The target is bacterial SsrA-binding protein: MVRKNNNNKATENRKARHLYNILETHEAGIALKGTEVKSLRAGKANLQDAYARVEKGELLLYNMHISPYEQGNMFNHEPKRERKLLMHKQEINRLMGQTQEKGLTLVPLKVYFKAGKAKVALAVAKGKQLHDKRRTLAEKDAKRQMERALKDQQYR

The starting binder is a nanobody: QVQLQESGGGLVQPGGSLRLSCAASGFTLSSGATYWVRQAPEKGLEWVSTIGRNENKKYYKDSVKGRFTVSRDNAKNTLYLQMNSLKPEDAAQYYCAKEVYEYSSDYFYGEVKDYRGQGTQVTVSS

Modelled complex:
Amino acid sequence: MVRKNNNNKATENRKARHLYNILETHEAGIALKGTEVKSLRAGKANLQDAYARVEKGELLLYNMHISPYEQGNMFNHEPKRERKLLMHKQEINRLMGQTQEKGLTLVPLKVYFKAGKAKVALAVAKGKQLHDKRRTLAEKDAKRQMERALKDQQYR
Amino acid sequence: QVQLQESGGGLVQPGGSLRLSCAASGFTLSSGATYWVRQAPEKGLEWVSTIGRNENKKYYKDSVKGRFTVSRDNAKNTLYLQMNSLKPEDAAQYYCAKEVYEYSSDYFYGEVKDYRGQGTQVTVSS
Repeated sequence: MVRKNNNNKATENRKARHLYNILETHEAGIALKGTEVKSLRAGKANLQDAYARVEKGELLLYNMHISPYEQGNMFNHEPKRERKLLMHKQEINRLMGQTQEKGLTLVPLKVYFKAGKAKVALAVAKGKQLHDKRRTLAEKDAKRQMERALKDQQYR
Repeated sequence: QVQLQESGGGLVQPGGSLRLSCAASGFTLSSGATYWVRQAPEKGLEWVSTIGRNENKKYYKDSVKGRFTVSRDNAKNTLYLQMNSLKPEDAAQYYCAKEVYEYSSDYFYGEVKDYRGQGTQVTVSS
């Protein structure tokens, strides 16, 4: 019998691989409400626009969406409420210093369960260079126009 | 003892205004996010507005944007909701709430509990 992975991935930020160069990855805890844990286990979360910042010595996660838990009559959560990530204070201070550098940001890559507790893989990331994207688009457009012109000449 | 006490509800005509207050004792409201929820008859609790630890970070349900303003007076430990241009669909019992964090000693795990008051009634009569 093949044993399943000990880490039970709940959601992944696939957008991050297209937008950022990943410099470092850290594991953080995340403080959640009971209804959020239930929804997260059901896969009803989205990290696409999520990011983290160090504010007043705390590591906060923004724009993570966790859908309301539909069963029961318990008090539910606001889906995009700000959430606190859990790391040792020394590590949080290091992240604060790193994000003061130009272009660095903190991006959640995935949320998973480890020993029954929710964890976040948090990346220190740098946005991909804008001039590289612009130059690549211009080269692609120029190549496309050249190929179209040659094709038109061929049909004459 | 931790306590939240809402006040400022009442009867208002459509288009009118009310300012709700939520006084806290036993908590420091600025230590975490605070928010307003409401409950109309035959409906569940509905999130209305949140103000973050940074009081400049304010969030609103789409149906109340531009009409409601959340604020917090940290010196008075009081949360406010200014409600303008009130509609019949805004009639509800309004509750303020505070997120409270409970951590494991090794910081790898934490829970969030909500504390809320008893509410204050807003009625909008035609």

The target site spans strands and loops, offering nonpolar surface at A31, F75 and L86, positive charges at K33, R81 and K84, and negative charges at E58, E78 and E82. Numbering runs sequentially along each chain, not by an antibody scheme.

Every structure and binding outcome here comes from computation rather than experiment. Each round swaps binder residues in the template, the best design so far.

## Round 1

Q: Is predicted binding enhanced by Y107->P in CDR3?

A: No, it is essentially unaltered. Tyrosine only grazes target L86, and proline only grazes target K119, suggesting that little rests on this side chain. Binder F108 gains contact with target M87, but the template stays.

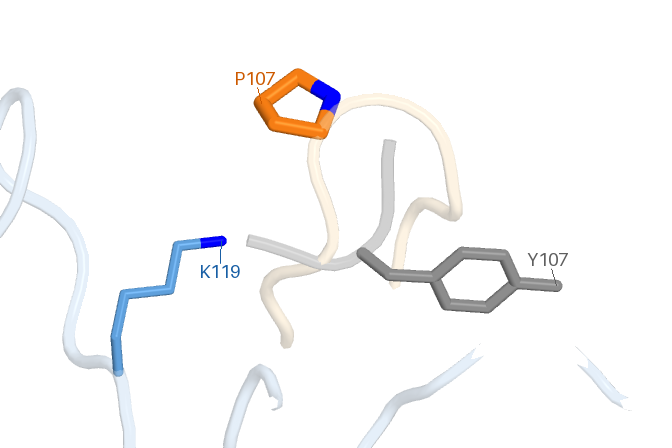
Y107->P near target K119, with the old binder overlaid on the new pose, the old side chain gray, the new orange and the target blue. In every panel, a dashed line is a polar contact in that particular model; a bond that most other predictions lack is treated as absent in the text.

## Round 2

Q: Is it true that G110->A in CDR3 leaves binding unaffected?

A: No, predicted binding rises. Glycine skims target I30, A31, L32 and L86, whereas alanine rests against A31, and binder F108 gains contact with target M87. The added methyl probably fills a small gap. A110 joins the template.

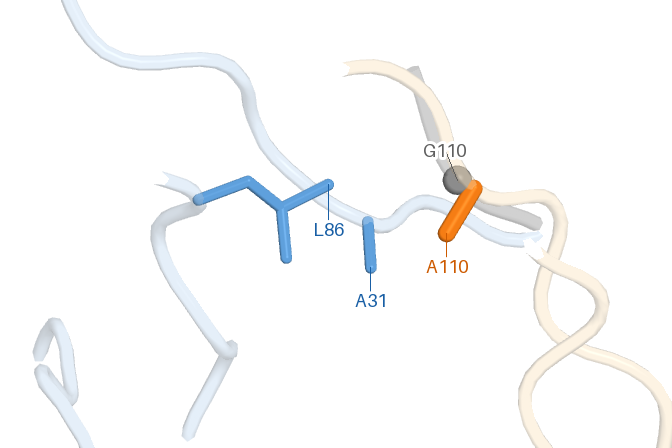
G110->A with target A31 and L86.

## Round 3

Q: What would you expect E99->D in CDR3 to do to binding?

A: Probably weaken it. Aspartate keeps the salt bridges to target K33 and R81 but, being one methylene shorter, no longer packs against them. Binder A110 also loses target A31, although binder T50 gains a hydrogen bond to target E78. Reach seems to matter alongside charge, and E99 stays.

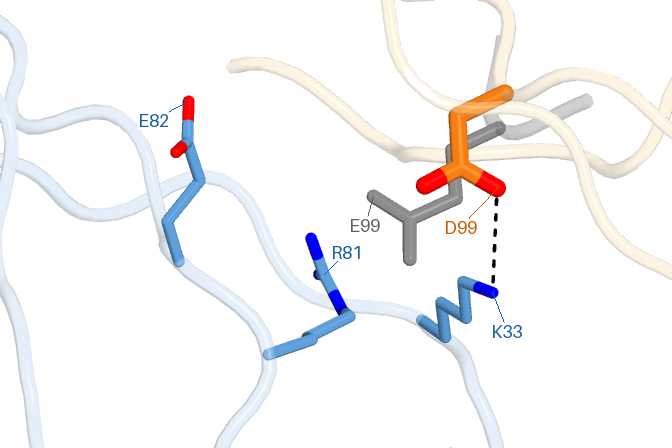
E99->D with target K33, R81 and E82.

## Round 4

Q: Does S30->W in CDR1 enhance predicted binding?

A: No, it is about the same. Neither residue makes lasting contact with the target, so the large ring apparently has nothing to grip. The template keeps S30.

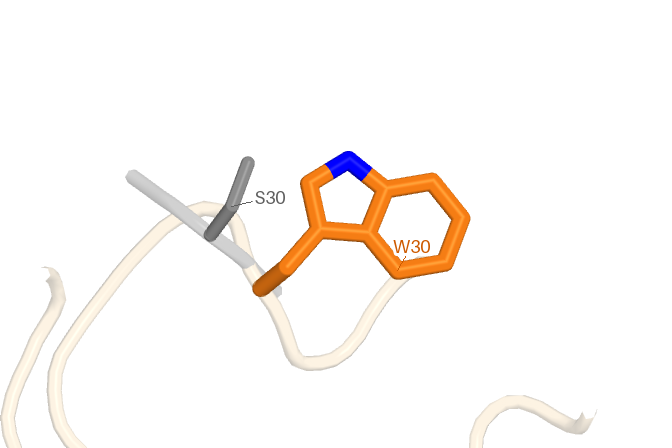
S30->W, with no target residue near enough to draw.

## Round 5

Q: Do A33->N in CDR1 and T50->N in CDR2 together leave binding unaffected?

A: No, modelled binding rises. Binder N33 retains alanine's packing against target E82, and its amide adds a hydrogen bond to that residue's backbone. Binder N50 brushes target E78, where threonine has no steady contact, while binder Y103 loses its packing with target L86. The hydrogen bond may help, but neither swap is tested alone. Both enter the template.

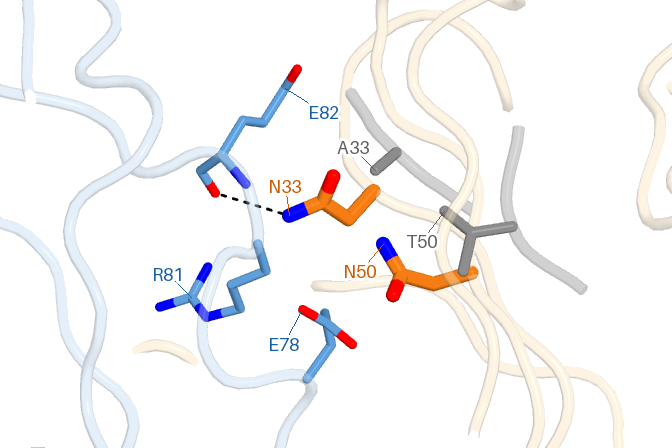
A33->N and T50->N with target E78, R81 and E82.

## Round 6

Q: What is D114->I in CDR3 expected to do to binding?

A: Probably weaken it. Aspartate forms a salt bridge with target K33, which uncharged isoleucine hardly touches. Binder E99 also loses its bridge and packing with that lysine. A new contact between binder L45 and target M74 apparently cannot make up for both charge pairs, and D114 stays.

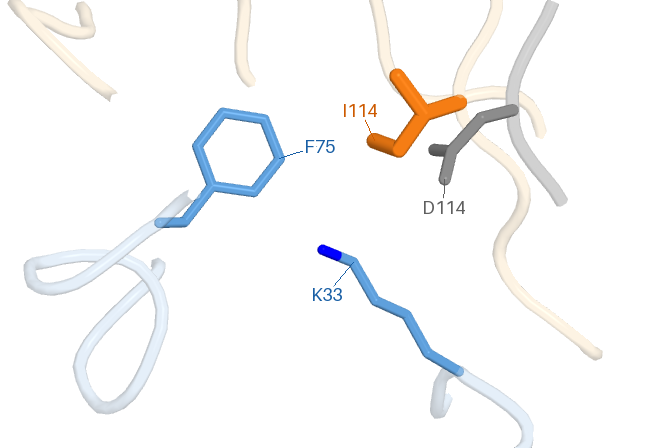
D114->I with target K33 and F75.

## Round 7

Q: Is computed binding enhanced by A110->E in CDR3?

A: No, it is diminished. In this template, alanine lightly touches target I30, A31, L32 and L86. Glutamate gains a salt bridge to target K84 and packs against L86, so contacts alone do not explain the drop. Fitting a larger, charged group among nonpolar neighbours may cost more than the bridge returns. A110 stays.

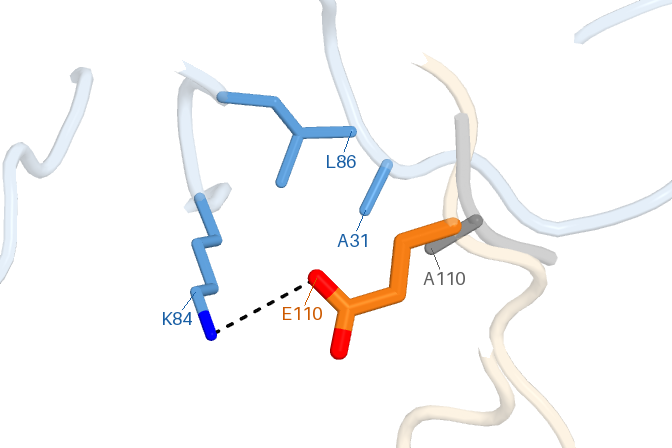
A110->E with target A31, K84 and L86.

## Round 8

Q: Is it true that A110->V with V112->Y, both in CDR3, leaves binding unaffected?

A: No, predicted binding drops sharply. In the template, V112 nestles against target A31, L32 and K33 and shares a backbone hydrogen bond with L32, with binder A110 nearby. The variant cannot be placed reliably on the target, so its contacts are unknown. Crowding is plausible, but neither swap can be singled out. Both are discarded.

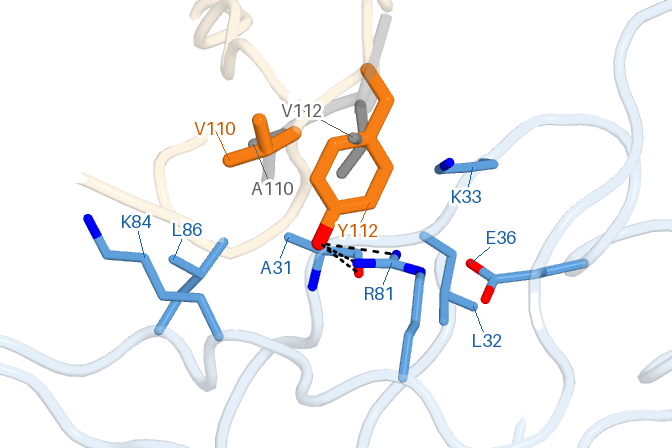
A110->V and V112->Y with target residues including A31, L32, K33 and L86.

## Round 9

Q: What would you expect from Y101->E with V112->F, both in CDR3?

A: Probably much weaker binding. The swaps remove a ring that lies against target A31 and K84 and enlarge the residue beside target A31, L32 and K33. No trustworthy binding arrangement emerges, so lost packing, added bulk or both could be responsible. The template is unchanged.

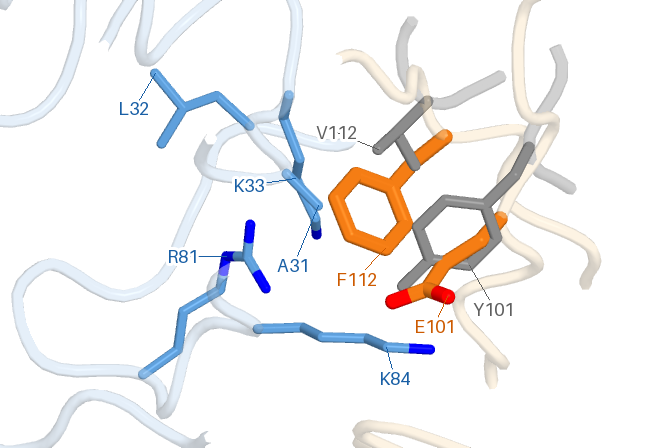
Y101->E and V112->F with target A31, L32, K33, R81 and K84.

## Round 10

Q: Is predicted binding enhanced by G32->A in CDR1?

A: Yes, it is enhanced. Neither residue holds a steady target contact, though binder framework residue W47 gains packing with target P79. Alanine is less flexible than glycine and may steady the loop, an indirect effect that the contacts cannot confirm. A32 joins the template.

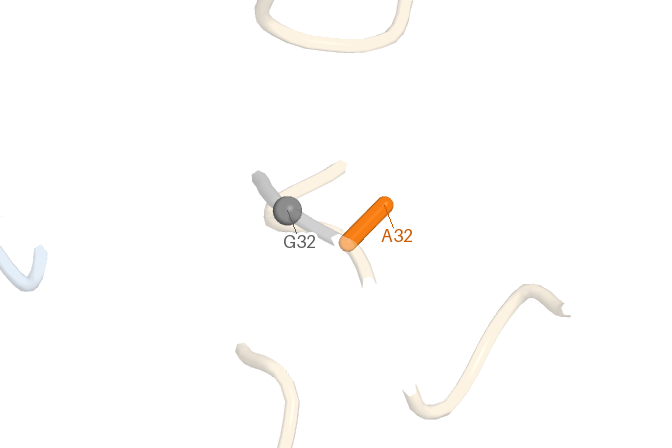
G32->A, with no target residue near enough to draw.

## Round 11

Q: Would G52->H in CDR2 leave binding unaffected?

A: No, computed binding drops steeply. Glycine just reaches target E82, while histidine packs against it and forms a hydrogen bond. However, binder N33, W47 and R53 lose their packing with target E82, P79 and L60, respectively. The ring seems to gain its contacts by displacing its neighbours. G52 stays.

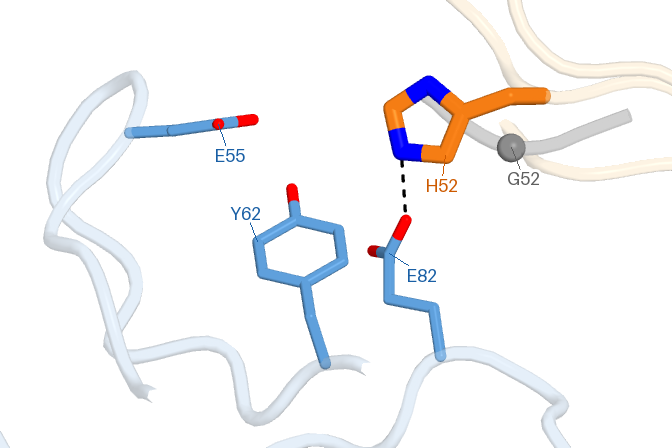
G52->H with target E55, Y62 and E82.

## Round 12

Q: What is R53->H in CDR2 expected to do to binding?

A: Probably weaken it. Arginine forms salt bridges with target E58 and E82. Histidine keeps the packing with target L60 and hydrogen-bonds to E82, but loses both bridges and the packing with E58, likely because it is shorter and mostly neutral. Binder N33 and W47 also lose packing with target E82 and P79, respectively. R53 stays.

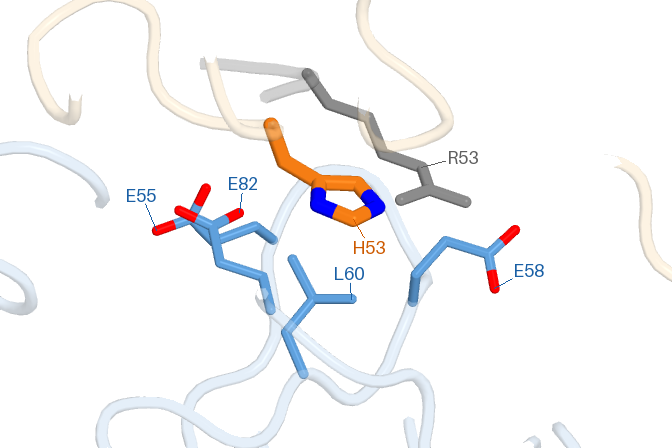
R53->H with target E55, E58, L60 and E82.

## Round 13

Q: Does Y107->P in CDR3 enhance modelled binding on the current template?

A: No, it is again essentially unaltered. Both residues merely brush target L86. A new salt bridge between binder D106 and target K117 brings no clear benefit, and Y107 stays.

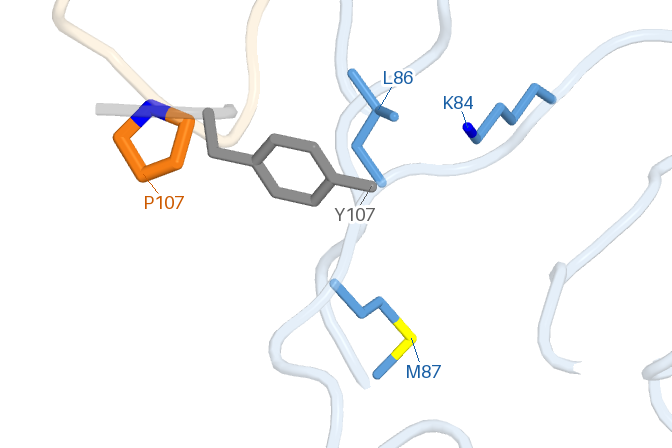
Y107->P with target K84, L86 and M87.

## Round 14

Q: Is it true that A110->I in CDR3 leaves binding unaffected?

A: No, predicted binding falls a long way. Alanine now sits against target A31 and shares a backbone hydrogen bond with target L32. Isoleucine keeps A31 and adds target L86 but loses that bond, perhaps because its branched bulk holds the backbones apart. A110 stays.

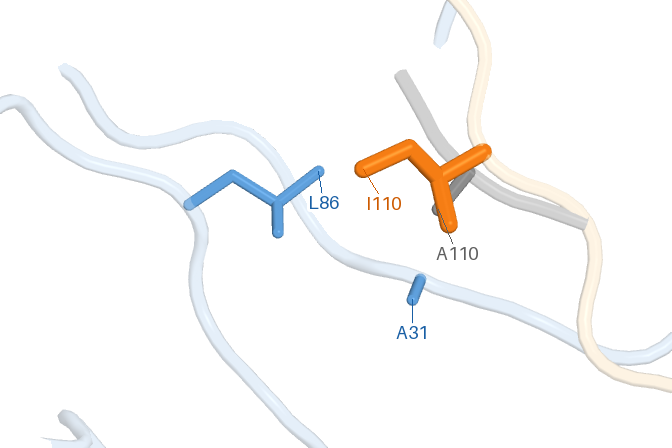
A110->I with target A31 and L86.

## Round 15

Q: What would you expect G52->A in CDR2 to do to binding?

A: Probably weaken it greatly. Both residues scarcely touch target E82. Binder W47 loses target P79 while binder D114 gains target F75, which hardly explains so large a change. Taken with the histidine result, this suggests that the position needs glycine's small size or backbone freedom. G52 stays.

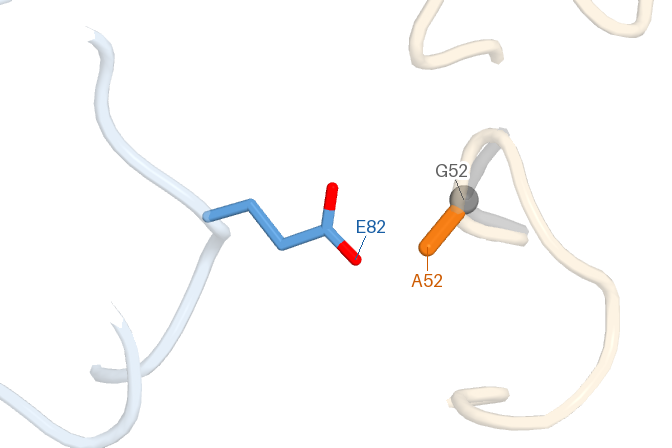
G52->A near target E82, with the old binder overlaid on the new pose.

## Round 16

Q: Is computed binding enhanced by N33->R in CDR1?

A: No, it is greatly diminished. Like asparagine, arginine lies against target E82, and it adds a salt bridge to target E78. It also presses against target R81, bringing two positive charges together. Repulsion plausibly outweighs both the bridge and a new hydrogen bond from binder N50 to target E78. N33 stays.

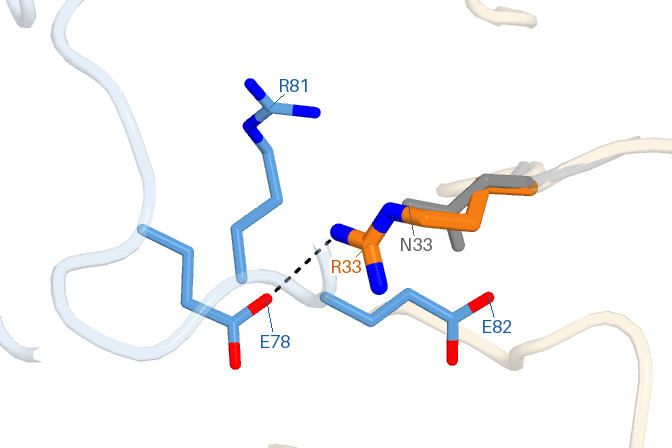
N33->R with target E78, R81 and E82, with the old binder overlaid on the new pose.

## Round 17

Q: Would V112->I in CDR3 leave binding unaffected?

A: No, predicted binding drops. Isoleucine still contacts target A31, L32 and K33, but valine's backbone hydrogen bond with L32 disappears. One extra carbon may be enough to shift the loop, consistent with the paired swaps that put rings here. V112 stays.

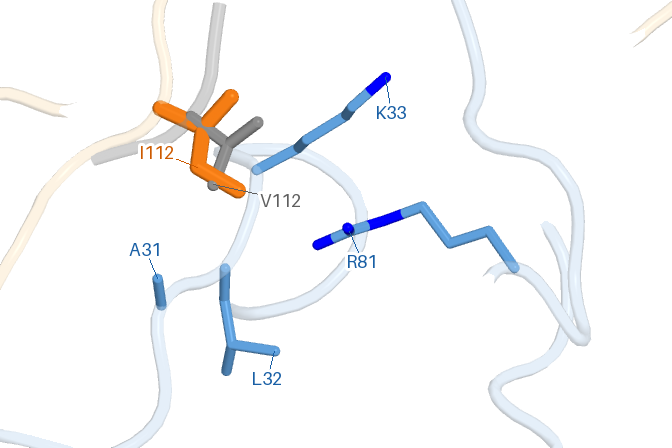
V112->I with target A31, L32, K33 and R81.

## The resulting design

The best design carries G32->A, A33->N, T50->N and G110->A. It is predicted to bind far better than the start, with a confidently modelled interface.

Its sequence is: QVQLQESGGGLVQPGGSLRLSCAASGFTLSSANTYWVRQAPEKGLEWVSNIGRNENKKYYKDSVKGRFTVSRDNAKNTLYLQMNSLKPEDAAQYYCAKEVYEYSSDYFYAEVKDYRGQGTQVTVSS

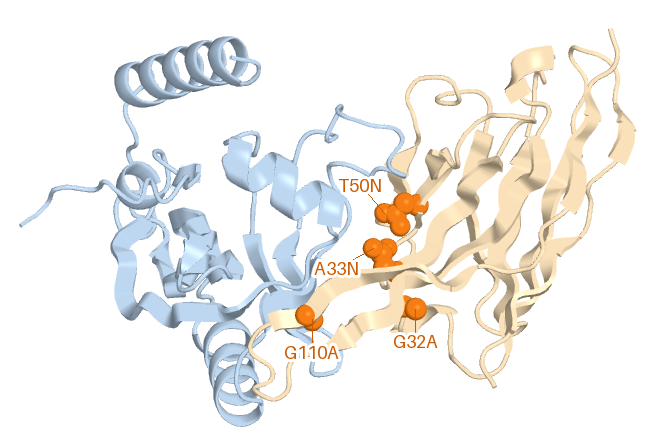
The final complex, with the target pale blue, the binder pale orange and side chains that differ from the start as orange spheres.

## What this target wants

The predictions favor matched charges with enough reach: binder E99 against target K33 and R81, binder D114 against target K33, and binder R53 against target E58 and E82. Neutral asparagines at binder positions 33 and 50 are favored as a pair.

Along target A31 and L32, they favor the compact nonpolar binder residues A110 and V112, which pack while allowing backbone hydrogen bonds. Binder G52 and A32 are also preferred, possibly for loop shape. In the modelled interface, binder Y101, Y103, F108 and Y109 supply aromatic packing, while framework V37 and L45 cover target F75, and framework W47 covers target E78 and P79.

The swaps tried at binder positions 30 and 107 make little difference. The predictions argue against enlarging binder G52, A110 or V112, shortening or neutralizing the salt-bridging side chains, and putting a positive charge beside target R81, even when the swap adds a contact of its own.